# Editing a minibinder against a bacterial FMN-binding negative transcriptional regulator

The target was a bacterial FMN-binding negative transcriptional regulator.

Target sequence: MYQPAHDRFAVGDPAALLAELAAHVPATLVTLGAEGLRASILPMLFDPEDGDHGTLRGHLARPNPQWRDMNADIEALAIFDGPDAYISPAWYEEKRLTGKVVPTWNYSTVQARGSLFVRREPEWLVAHVRRLVERHEADRQQPWSIDDAPAGYIQTQARAIVGLELRISRLEAKRKLSQNRSAEDFQGVIAALSEGSPSERAVADDMRTESPRG

Starting binder: GRRSLRNLSPEEIRQALRILEFLFGIDLEEFFDPENLPYYLDGDDPEENEEFAEYWQREKEVYEEDRRR

In silico complex, binder last:
């Protein structure tokens, strides 16, 4: 991901943004192998304490060729995209003052690069699925548990999947949220997005955690 | 596997199918495509592979029966 030396859109704590995004959106996982580039969309769990930059864990359907034909010597890429929205120049005060305005997109994203390891061990897969269930059931009054399934059933059905661990070597993040605009333009965008779709309102919420040019 | 795989009731099998579909995110049409069965039989023990293949057939029968309704 391109990040210039004085990027107003740079993120001070990329791991914190990864933790936030991975809790709410799946990854796009990209690998390069014998058949070229492959991509899959999958939920991933972020463990920030495993390794210098953390580890992402997920699973694929076992017939998925991505894990079979990937080159393990080439880094994999996991992409997490937050809310995004089109930004109309009509929302800028600068349109009235000079007219020198163009449309853009506001967005947040994290890219994790690292070594991808395949896990086929049944015990690993059961433990991974248990953590996945716990994450999704944590706030329920009576959480479902994998122990509610018939004995040994999850181990048997683990044959349907393979596990993945992405040991992160490089973590990059960007929040493009109109931080390069004047305070007046910035507030105009927030006001407009706050009246929009759910995605537009989520971008406005993200913008409220940032600051304009001045 | 567990010896109980041969003795699972149709309702227990339906619970298993829900786990595959909703928890594992598996497309059941893909899972029950016969061309994909060999991918599930990659274990080291041929007897366990055969037991799973028999179980997979039982699951498939329950799945197809429920779709006819």
């Amino acid at each position: 991901m391109y990040q210039p030396a004085h990027d107003r859109f740079a993120v001070g704590d990329p791991a914190a943004l990864l933790a936030e995004l991975a809790a709410h959106v799946p990854a796009t996982l990209v690998t390069l192998g014998a058949e070229g580039l492959r991509a899959s969309i999958l939920p991933m769990l972020f463990d920030p304490e495993d390794g210098d930059h953390g580890t992402l864990r997920g699973h694929l359907a076992r017939p998925n060729p991505q894990w079979r034909d990937m080159n393990a010597d080439i880094e994999a890429l996991a992409i997490f995209d937050g809310p995004d929205a089109y930004i109309s120049p009509a929302w800028y005060e600068e349109k009235r003052l000079t007219g020198k305005v163009v449309p853009t997109w506001n967005y947040s994203t994290v890219q994790a690069r690292g070594s991808l390891f395949v896990r086929r061990e049944p015990e690993w897969l059961v433990a991974h699925v248990r953590r996945l269930v716990e994450r999704h059931e944590a706030d329920r009054q009576q959480p479902w548990s994998i122990d509610d399934a018939p004995a040994g059933y999850i181990q048997t059905q683990a044959r349907a999947i393979v596990g993945l661990e992405l040991r992160i070597s490089r973590l990059e993040a960007k929040r493009k949220l109109s931080q390069n605009r004047s305070a007046e333009d910035f507030q105009g965008v927030i006001a407009a997005l706050s009246e929009g779709s759910p995605s537009e309102r989520a971008v406005a919420d993200d913008m409220r955690t940032e600051s304009p040019r001045g | 596997g567990r010896r109980s795989l041969r003795n699972l009731s149709p309702e227990e099998i339906r619970q298993a199918l829900r786990i595959l579909e909703f928890l594992f995110g598996i497309d059941l049409e893909e899972f029950f495509d016969p061309e994909n069965l060999p991918y599930y039989l990659d274990g080291d023990d041929p007897e366990e592979n055969e037991e799973f293949a028999e179980y997979w057939q039982r699951e498939k029968e329950v799945y197809e029966e429920d779709r006819r309704r």

All structures and effects on binding described here came from computation, not from experiment.

## Design 1: L20→Q/F31→T

In the starting binder, L20 in helix 1 lay against target Q157, and F31 in helix 2 against target A160. Making both polar was predicted to weaken binding, so the starting design remained the incumbent. Q20 formed a hydrogen bond to target Q157, but T31 had no steady partner. The new bond probably could not repay the loss of nonpolar contact.

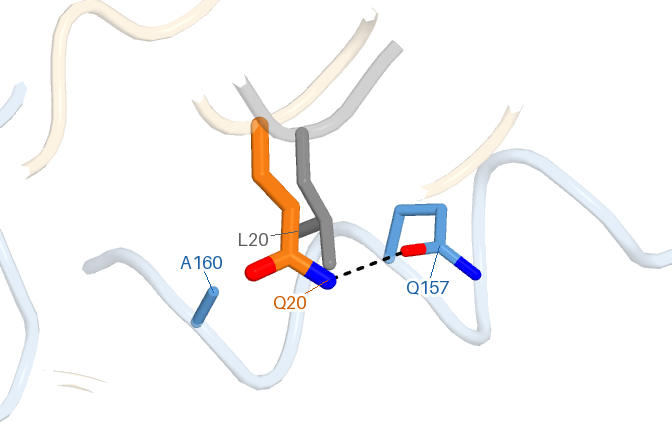
L20→Q beside target Q157 and A160, with the old side chain gray, the new one orange and target residues blue. Only one of the repeated predictions is pictured each time, with dashes for its possible hydrogen bonds; the discussion ignores those that don't recur across predictions.

## Design 2: Q15→A/E59→M

Binder Q15 in helix 1 grazed target P150, while E59 in helix 4 hydrogen-bonded to target Q157. The edited design was expected to be a stronger binder and became the incumbent. Neither new side chain made much contact, but binder E12 and A16 gained backbone hydrogen bonds with target Y153 and Q157, respectively. Helix 1 may have settled more snugly, though neither edit could be credited alone.

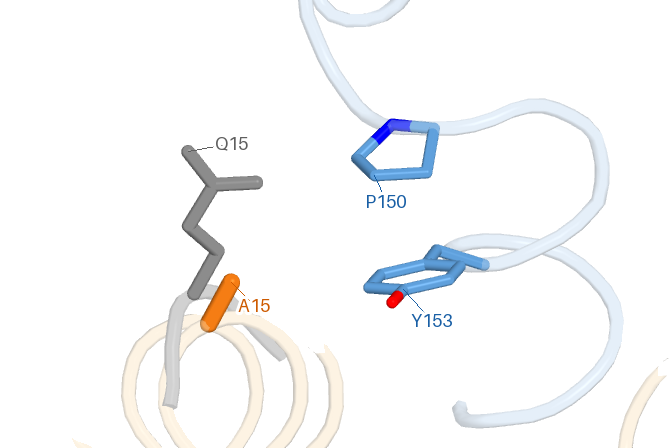
Q15→A beside target P150 and Y153.

## Design 3: G1→F/Y40→A

The binder's terminal G1 brushed target A151. Y40 in helix 3 rested against target R62, P63 and A160 and shared a backbone hydrogen bond with R159. The edits were predicted to destabilize the complex greatly and were dropped. F1 found no steady partner, A40 retained only target R62 and P63, and the binder shifted, losing the recently gained hydrogen bonds. The large ring had probably helped to hold the pose.

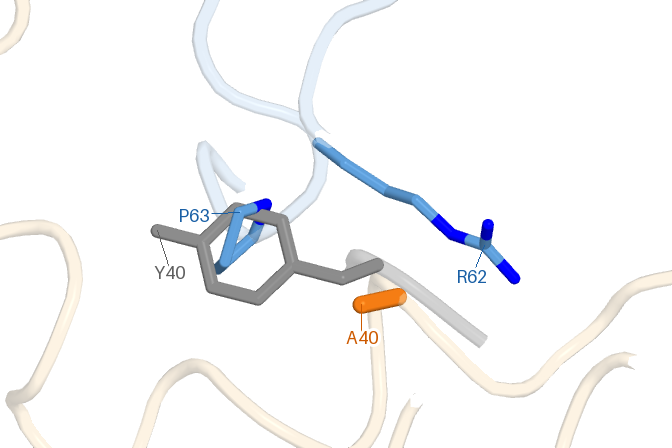
Y40→A near target R62 and P63, with the old binder laid onto the new pose.

## Design 4: G1→I/I26→V

Binder G1 lay at the fringe near target A151, and the loop residue I26 met target A61 and I161. This pair was predicted to be harmless but brought no gain, so the incumbent stood. I1 made no lasting contact, and V26 only skimmed target A160 and I161. A slightly smaller aliphatic side chain apparently sufficed in this loop.

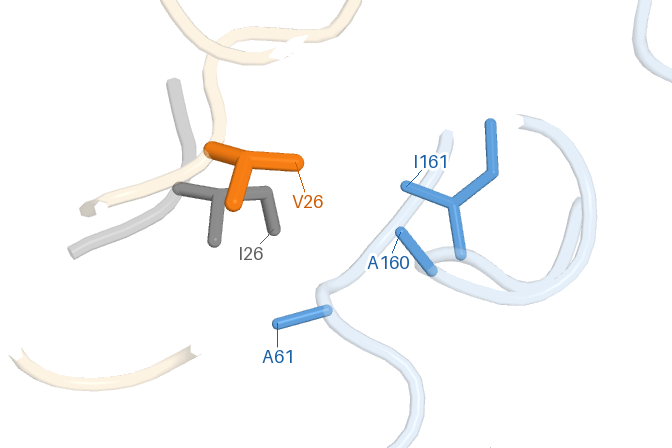
I26→V among target A61, A160 and I161.

## Design 5: A16→G/F31→Y

Binder A16 in helix 1 touched target Y153 and Q157, with a backbone hydrogen bond to the latter, and F31 covered target A160. Together the edits were predicted to strengthen binding, and both entered the incumbent. G16 had backbone hydrogen bonds with both target Y153 and Q157, Y31 stayed on target A160, and binder Y55 gained a hydrogen bond to target Y153. Glycine usually costs helix stability, but removing a methyl group may have allowed a closer approach. Its contribution could not be separated from the tyrosine's.

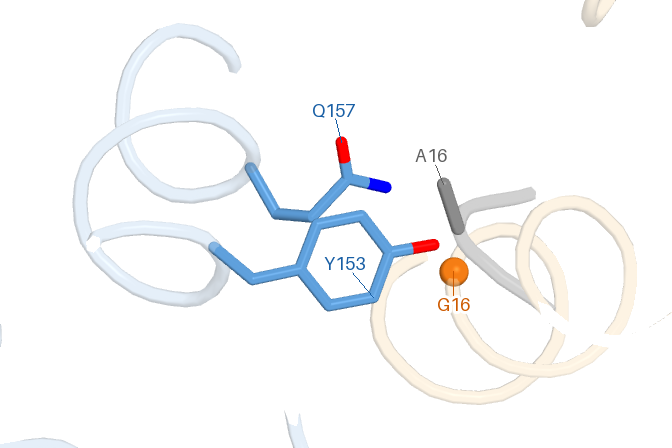
A16→G facing target Y153 and Q157.

## Design 6: G16→A/I19→A

Binder G16 and I19, a helical turn apart, both engaged target Y153 and Q157, through hydrogen bonds and packing respectively. With alanine at both positions, the design was inferior by the score and was set aside. The backbone bonds at position 16 disappeared, and A19 scarcely reached target I154. The restored methyl group, the lost hydrophobic bulk or both could have been responsible.

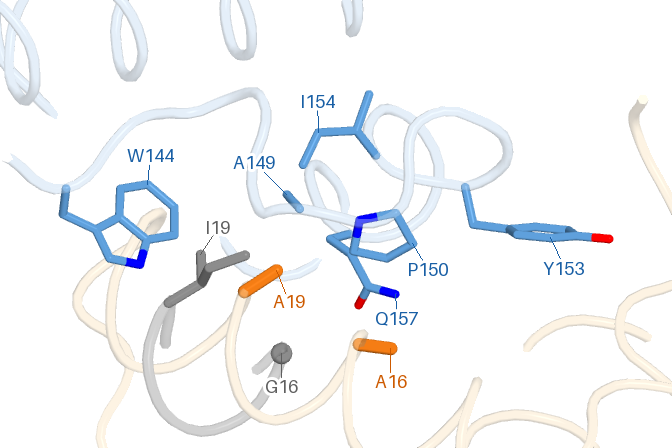
G16→A/I19→A with target residues including Y153, I154 and Q157.

## Design 7: G1→I/F24→N

Whereas binder G1 only grazed target A151, F24 in helix 1 nestled among target V129, Q157, A158 and I161, with a backbone hydrogen bond to H59. A weaker binder was expected from these edits, and neither was kept. N24 preserved the backbone bond but left that largely nonpolar patch for target P43, while I1 again had no steady contact. Because G1→I had been tolerated in design 4, loss of the ring was the likelier cause.

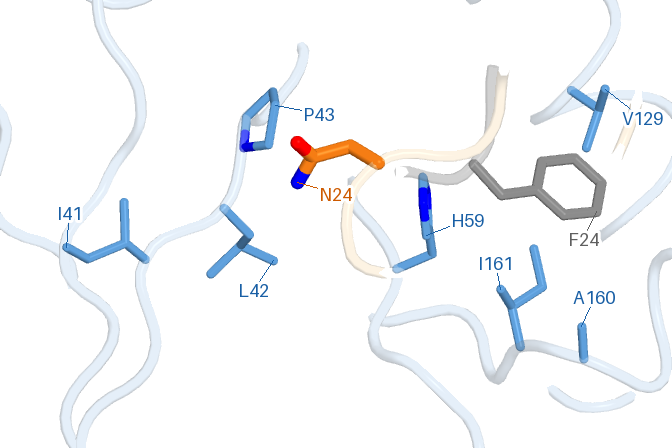
F24→N with target residues including P43, H59, V129 and I161.

## Design 8: L20→E/M59→L

Binder L20 leaned on target Q157, which M59 touched only lightly. The pair was predicted to be very harmful, and the incumbent stayed. E20 still met target Q157, but L59 had no stable partner. Binder G16 lost its bond to target Q157, and binder L23 its contact with target V129. The cost of partly burying a carboxylate was a plausible explanation.

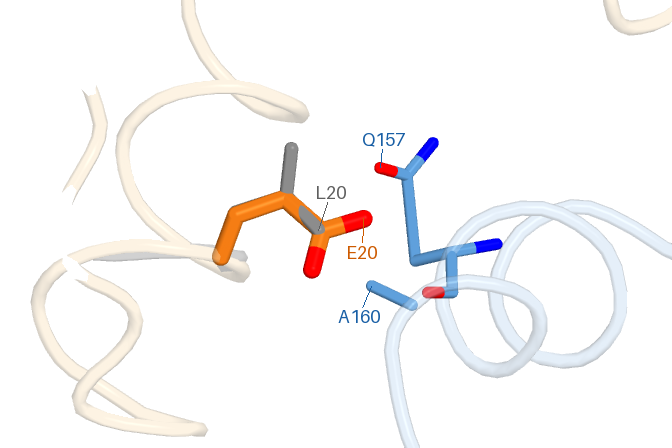
L20→E beside target Q157 and A160.

## Design 9: E12→D/L20→M

In helix 1, binder E12 shared a backbone hydrogen bond with target Y153, and L20 adjoined target Q157. Predicted binding was essentially unchanged, and the edits were not adopted. D12 kept the bond and M20 reached target A160, although binder I19, L23 and Y55 gave up some interactions. Set beside glutamine and glutamate, methionine suggested that nonpolar character mattered more than exact shape at position 20.

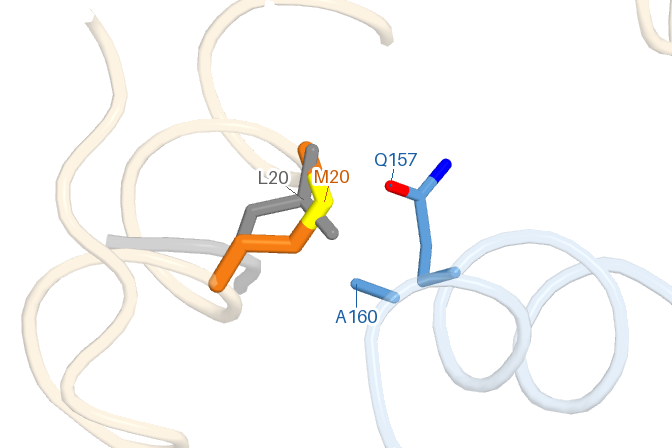
L20→M beside target Q157 and A160.

## Design 10: L23→T/F24→T

Binder L23 lay along the target helix bearing V129, L132 and V133, while F24 occupied the neighboring patch around target V129 and I161. The threonines were predicted to weaken binding sharply and were discarded. T23 touched target V129 and I154. T24 kept its backbone bond to target H59 but otherwise met only I161, and binder E12 and G16 lost hydrogen bonds. Small polar side chains probably covered this hydrophobic surface poorly.

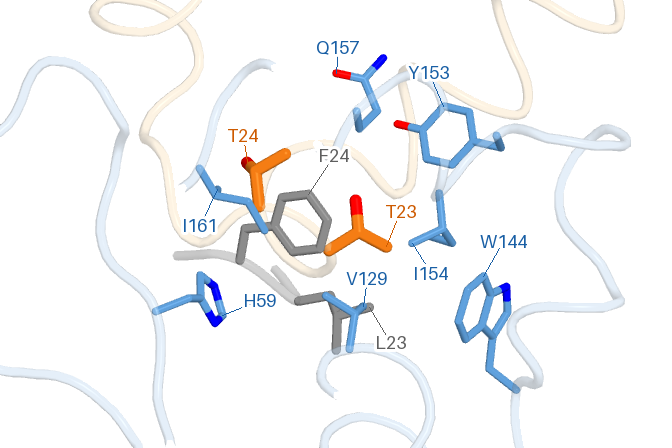
L23→T/F24→T with target residues including H59, V129, I154 and I161.

## Design 11: L8→K/Y40→F

The binder's loop residue L8 skimmed target Y153, and Y40 sat against target R62, P63 and A160. The result was inferior to the incumbent by the score and was not retained. K8 remained peripheral and F40 preserved the tyrosine's contacts, yet binder G16 lost its backbone bonds. The local contacts did not explain the decline, which could have come from the added charge or the missing hydroxyl.

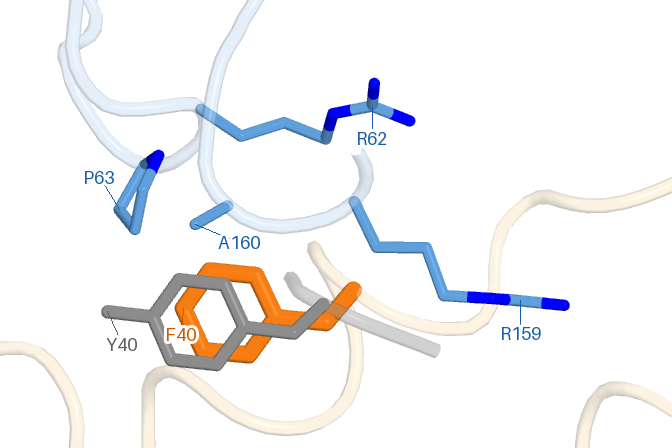
Y40→F against target R62, P63, R159 and A160.

## Design 12: I19→D/F24→Y

Binder I19 pressed against target Y153 and Q157, and F24 against target V129, Q157, A158 and I161. These edits were predicted to destabilize the complex, leaving the incumbent in place. Y24 kept the ring's contacts and added a hydrogen bond to the backbone of target I154. D19 made only glancing contacts, including target W144 and Y153. A charge in such nonpolar surroundings may have outweighed any benefit from the hydroxyl, which was never tested alone.

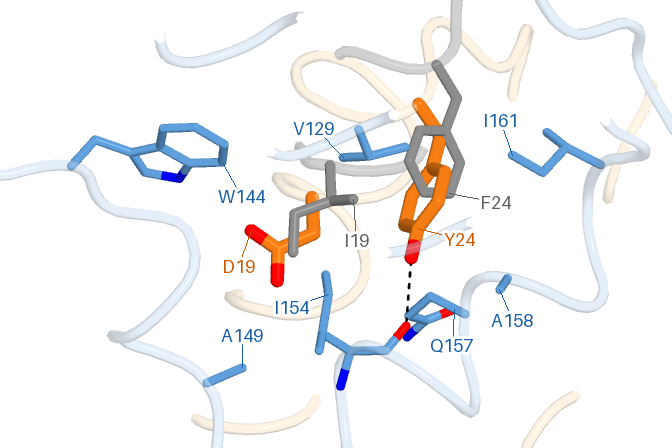
I19→D/F24→Y with target residues including V129, W144, I154 and Q157.

## Design 13: L23→Y/N36→L

Binder L23 contacted target V129, L132 and V133, and N36 in helix 3 contacted target P63. By the score, the design was level with the incumbent and did not replace it. Y23 reached target V133, H136, E137 and W144, hydrogen-bonding to E137, while L36 stayed on target P63. The tyrosine seemed to exchange one set of contacts for another of similar worth.

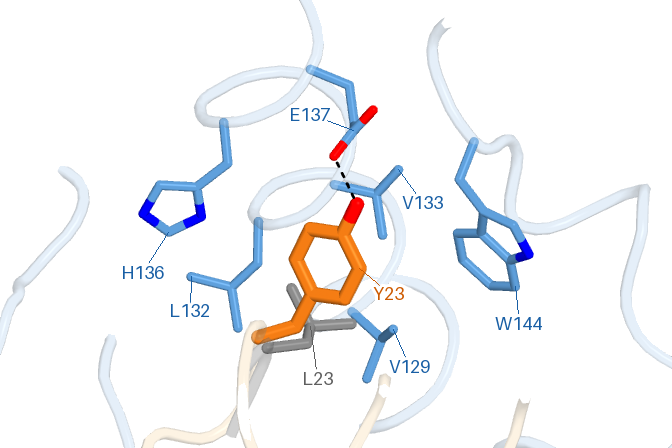
L23→Y among target V129, L132, V133, H136, E137 and W144.

## Design 14: I26→F/Y39→Q

Binder I26 sat by target A61 and I161, and Y39 in helix 3 lay across target P63 and R68. This design was expected to be a much weaker binder and was abandoned. F26 added contact with target A160, and Q39 met target R62 and P63 while hydrogen-bonding to R68. Binder D42, however, lost its packing against target R62. The contacts hardly explained so large a decline, though crowding at position 26 or loss of the ring at 39 might have contributed.

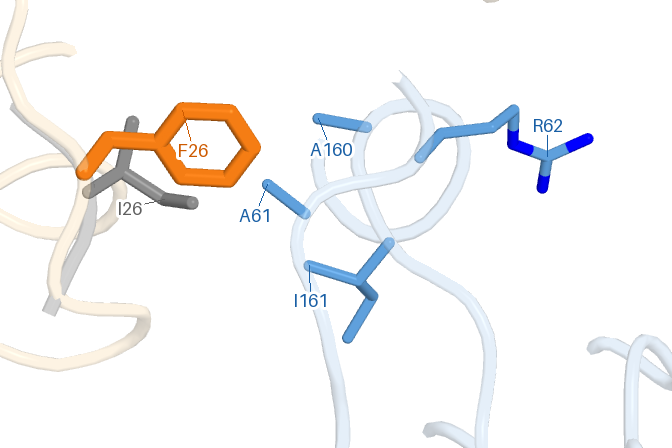
I26→F among target A61, R62, A160 and I161.

## Design 15: A15→Q/L23→V

Binder A15 lightly touched target Y153, while L23 spanned target V129, L132 and V133. The edits were predicted to be neutral and were not carried forward. Q15 brushed target D148, P150 and Y153, and V23 held only target V133. Position 23 thus appeared tolerant of size, and alanine at 15 seemed dispensable in this setting.

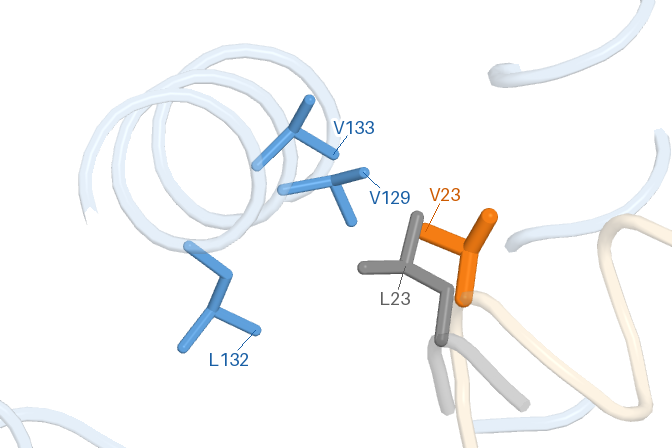
L23→V beside target V129, L132 and V133.

## Design 16: E12→N/Y39→I

Binder E12 had a backbone hydrogen bond with target Y153, and Y39 covered target P63 and R68. The combination was predicted to be harmful, so the incumbent stood. N12 kept the bond, whereas I39 met target R62 and P63 but not R68. Binder D42 and Y55 also lost contacts. As in design 14, the broad tyrosine ring may have suited the proline and arginine surface better than its replacement.

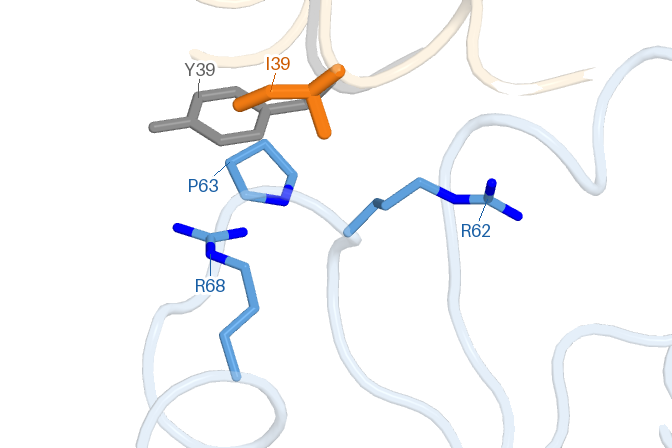
Y39→I near target R62, P63 and R68.

## Design 17: Y40→L/F52→Y

Binder Y40 bridged target R62, P63 and A160, and F52 in helix 4 rested on target T156 and R159. The edits were predicted to destabilize the complex severely and were rejected. Y52 kept the same partners, but L40 retained only target P63 and the backbone bond to R159. Binder G16 and Y55 lost their bonds to target Y153. Together with the alanine and phenylalanine variants, this suggested that position 40 needed an aromatic ring.

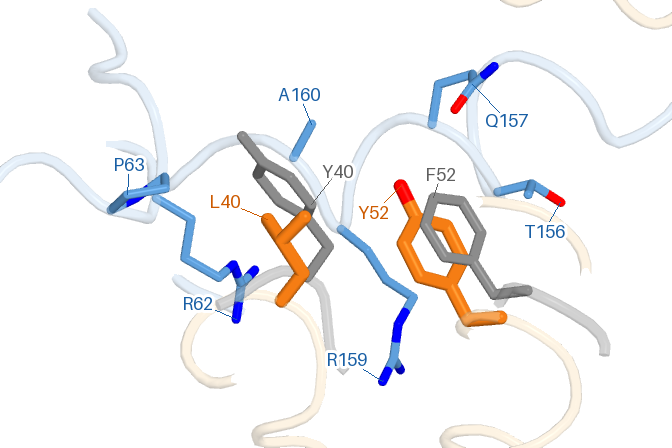
Y40→L/F52→Y with target residues including R62, P63, T156, R159 and A160.

## The final design: Q15→A/A16→G/F31→Y/E59→M

Design 5, which also carried the edits of design 2, was the best overall. It was expected to be a far stronger binder than the starting design, and its interface was predicted with confidence.

Final binder: GRRSLRNLSPEEIRAGLRILEFLFGIDLEEYFDPENLPYYLDGDDPEENEEFAEYWQRMKEVYEEDRRR

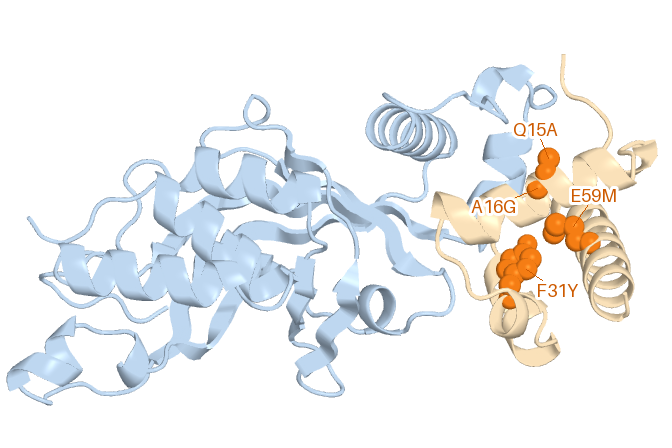
The final complex, with the target pale blue, the binder pale orange and side chains that differ from the start as orange spheres.

## What the predictions favored

Because the edits came in pairs, preferences at single positions remained inferences. Along binder helix 1, the predictions favored glycine at 16, close to target Y153 and Q157, nonpolar side chains at 19 and 20, and phenylalanine at 24 against target V129, A158 and I161. Elsewhere they favored a modest aliphatic residue at 26, tyrosine at 31 over target A160, and tyrosines at 39 and 40 around target P63. Methionine at 59 accompanied a gain despite making little contact.

The final interface also drew on salt bridges from binder D42 to target R62 and R120, and on binder N49, F52 and Y55 along the target helix bearing Y153 to R159, though these were scarcely tested. Binder positions 15, 23 and 36 accepted some variety.

The predictions disfavored designs with polar or charged residues at 19 or 20, a shortened side chain at 19, a bulky ring at 26, or no ring at 24, 31, 39 or 40. New side-chain hydrogen bonds did not rescue designs that gave up this nonpolar and aromatic packing.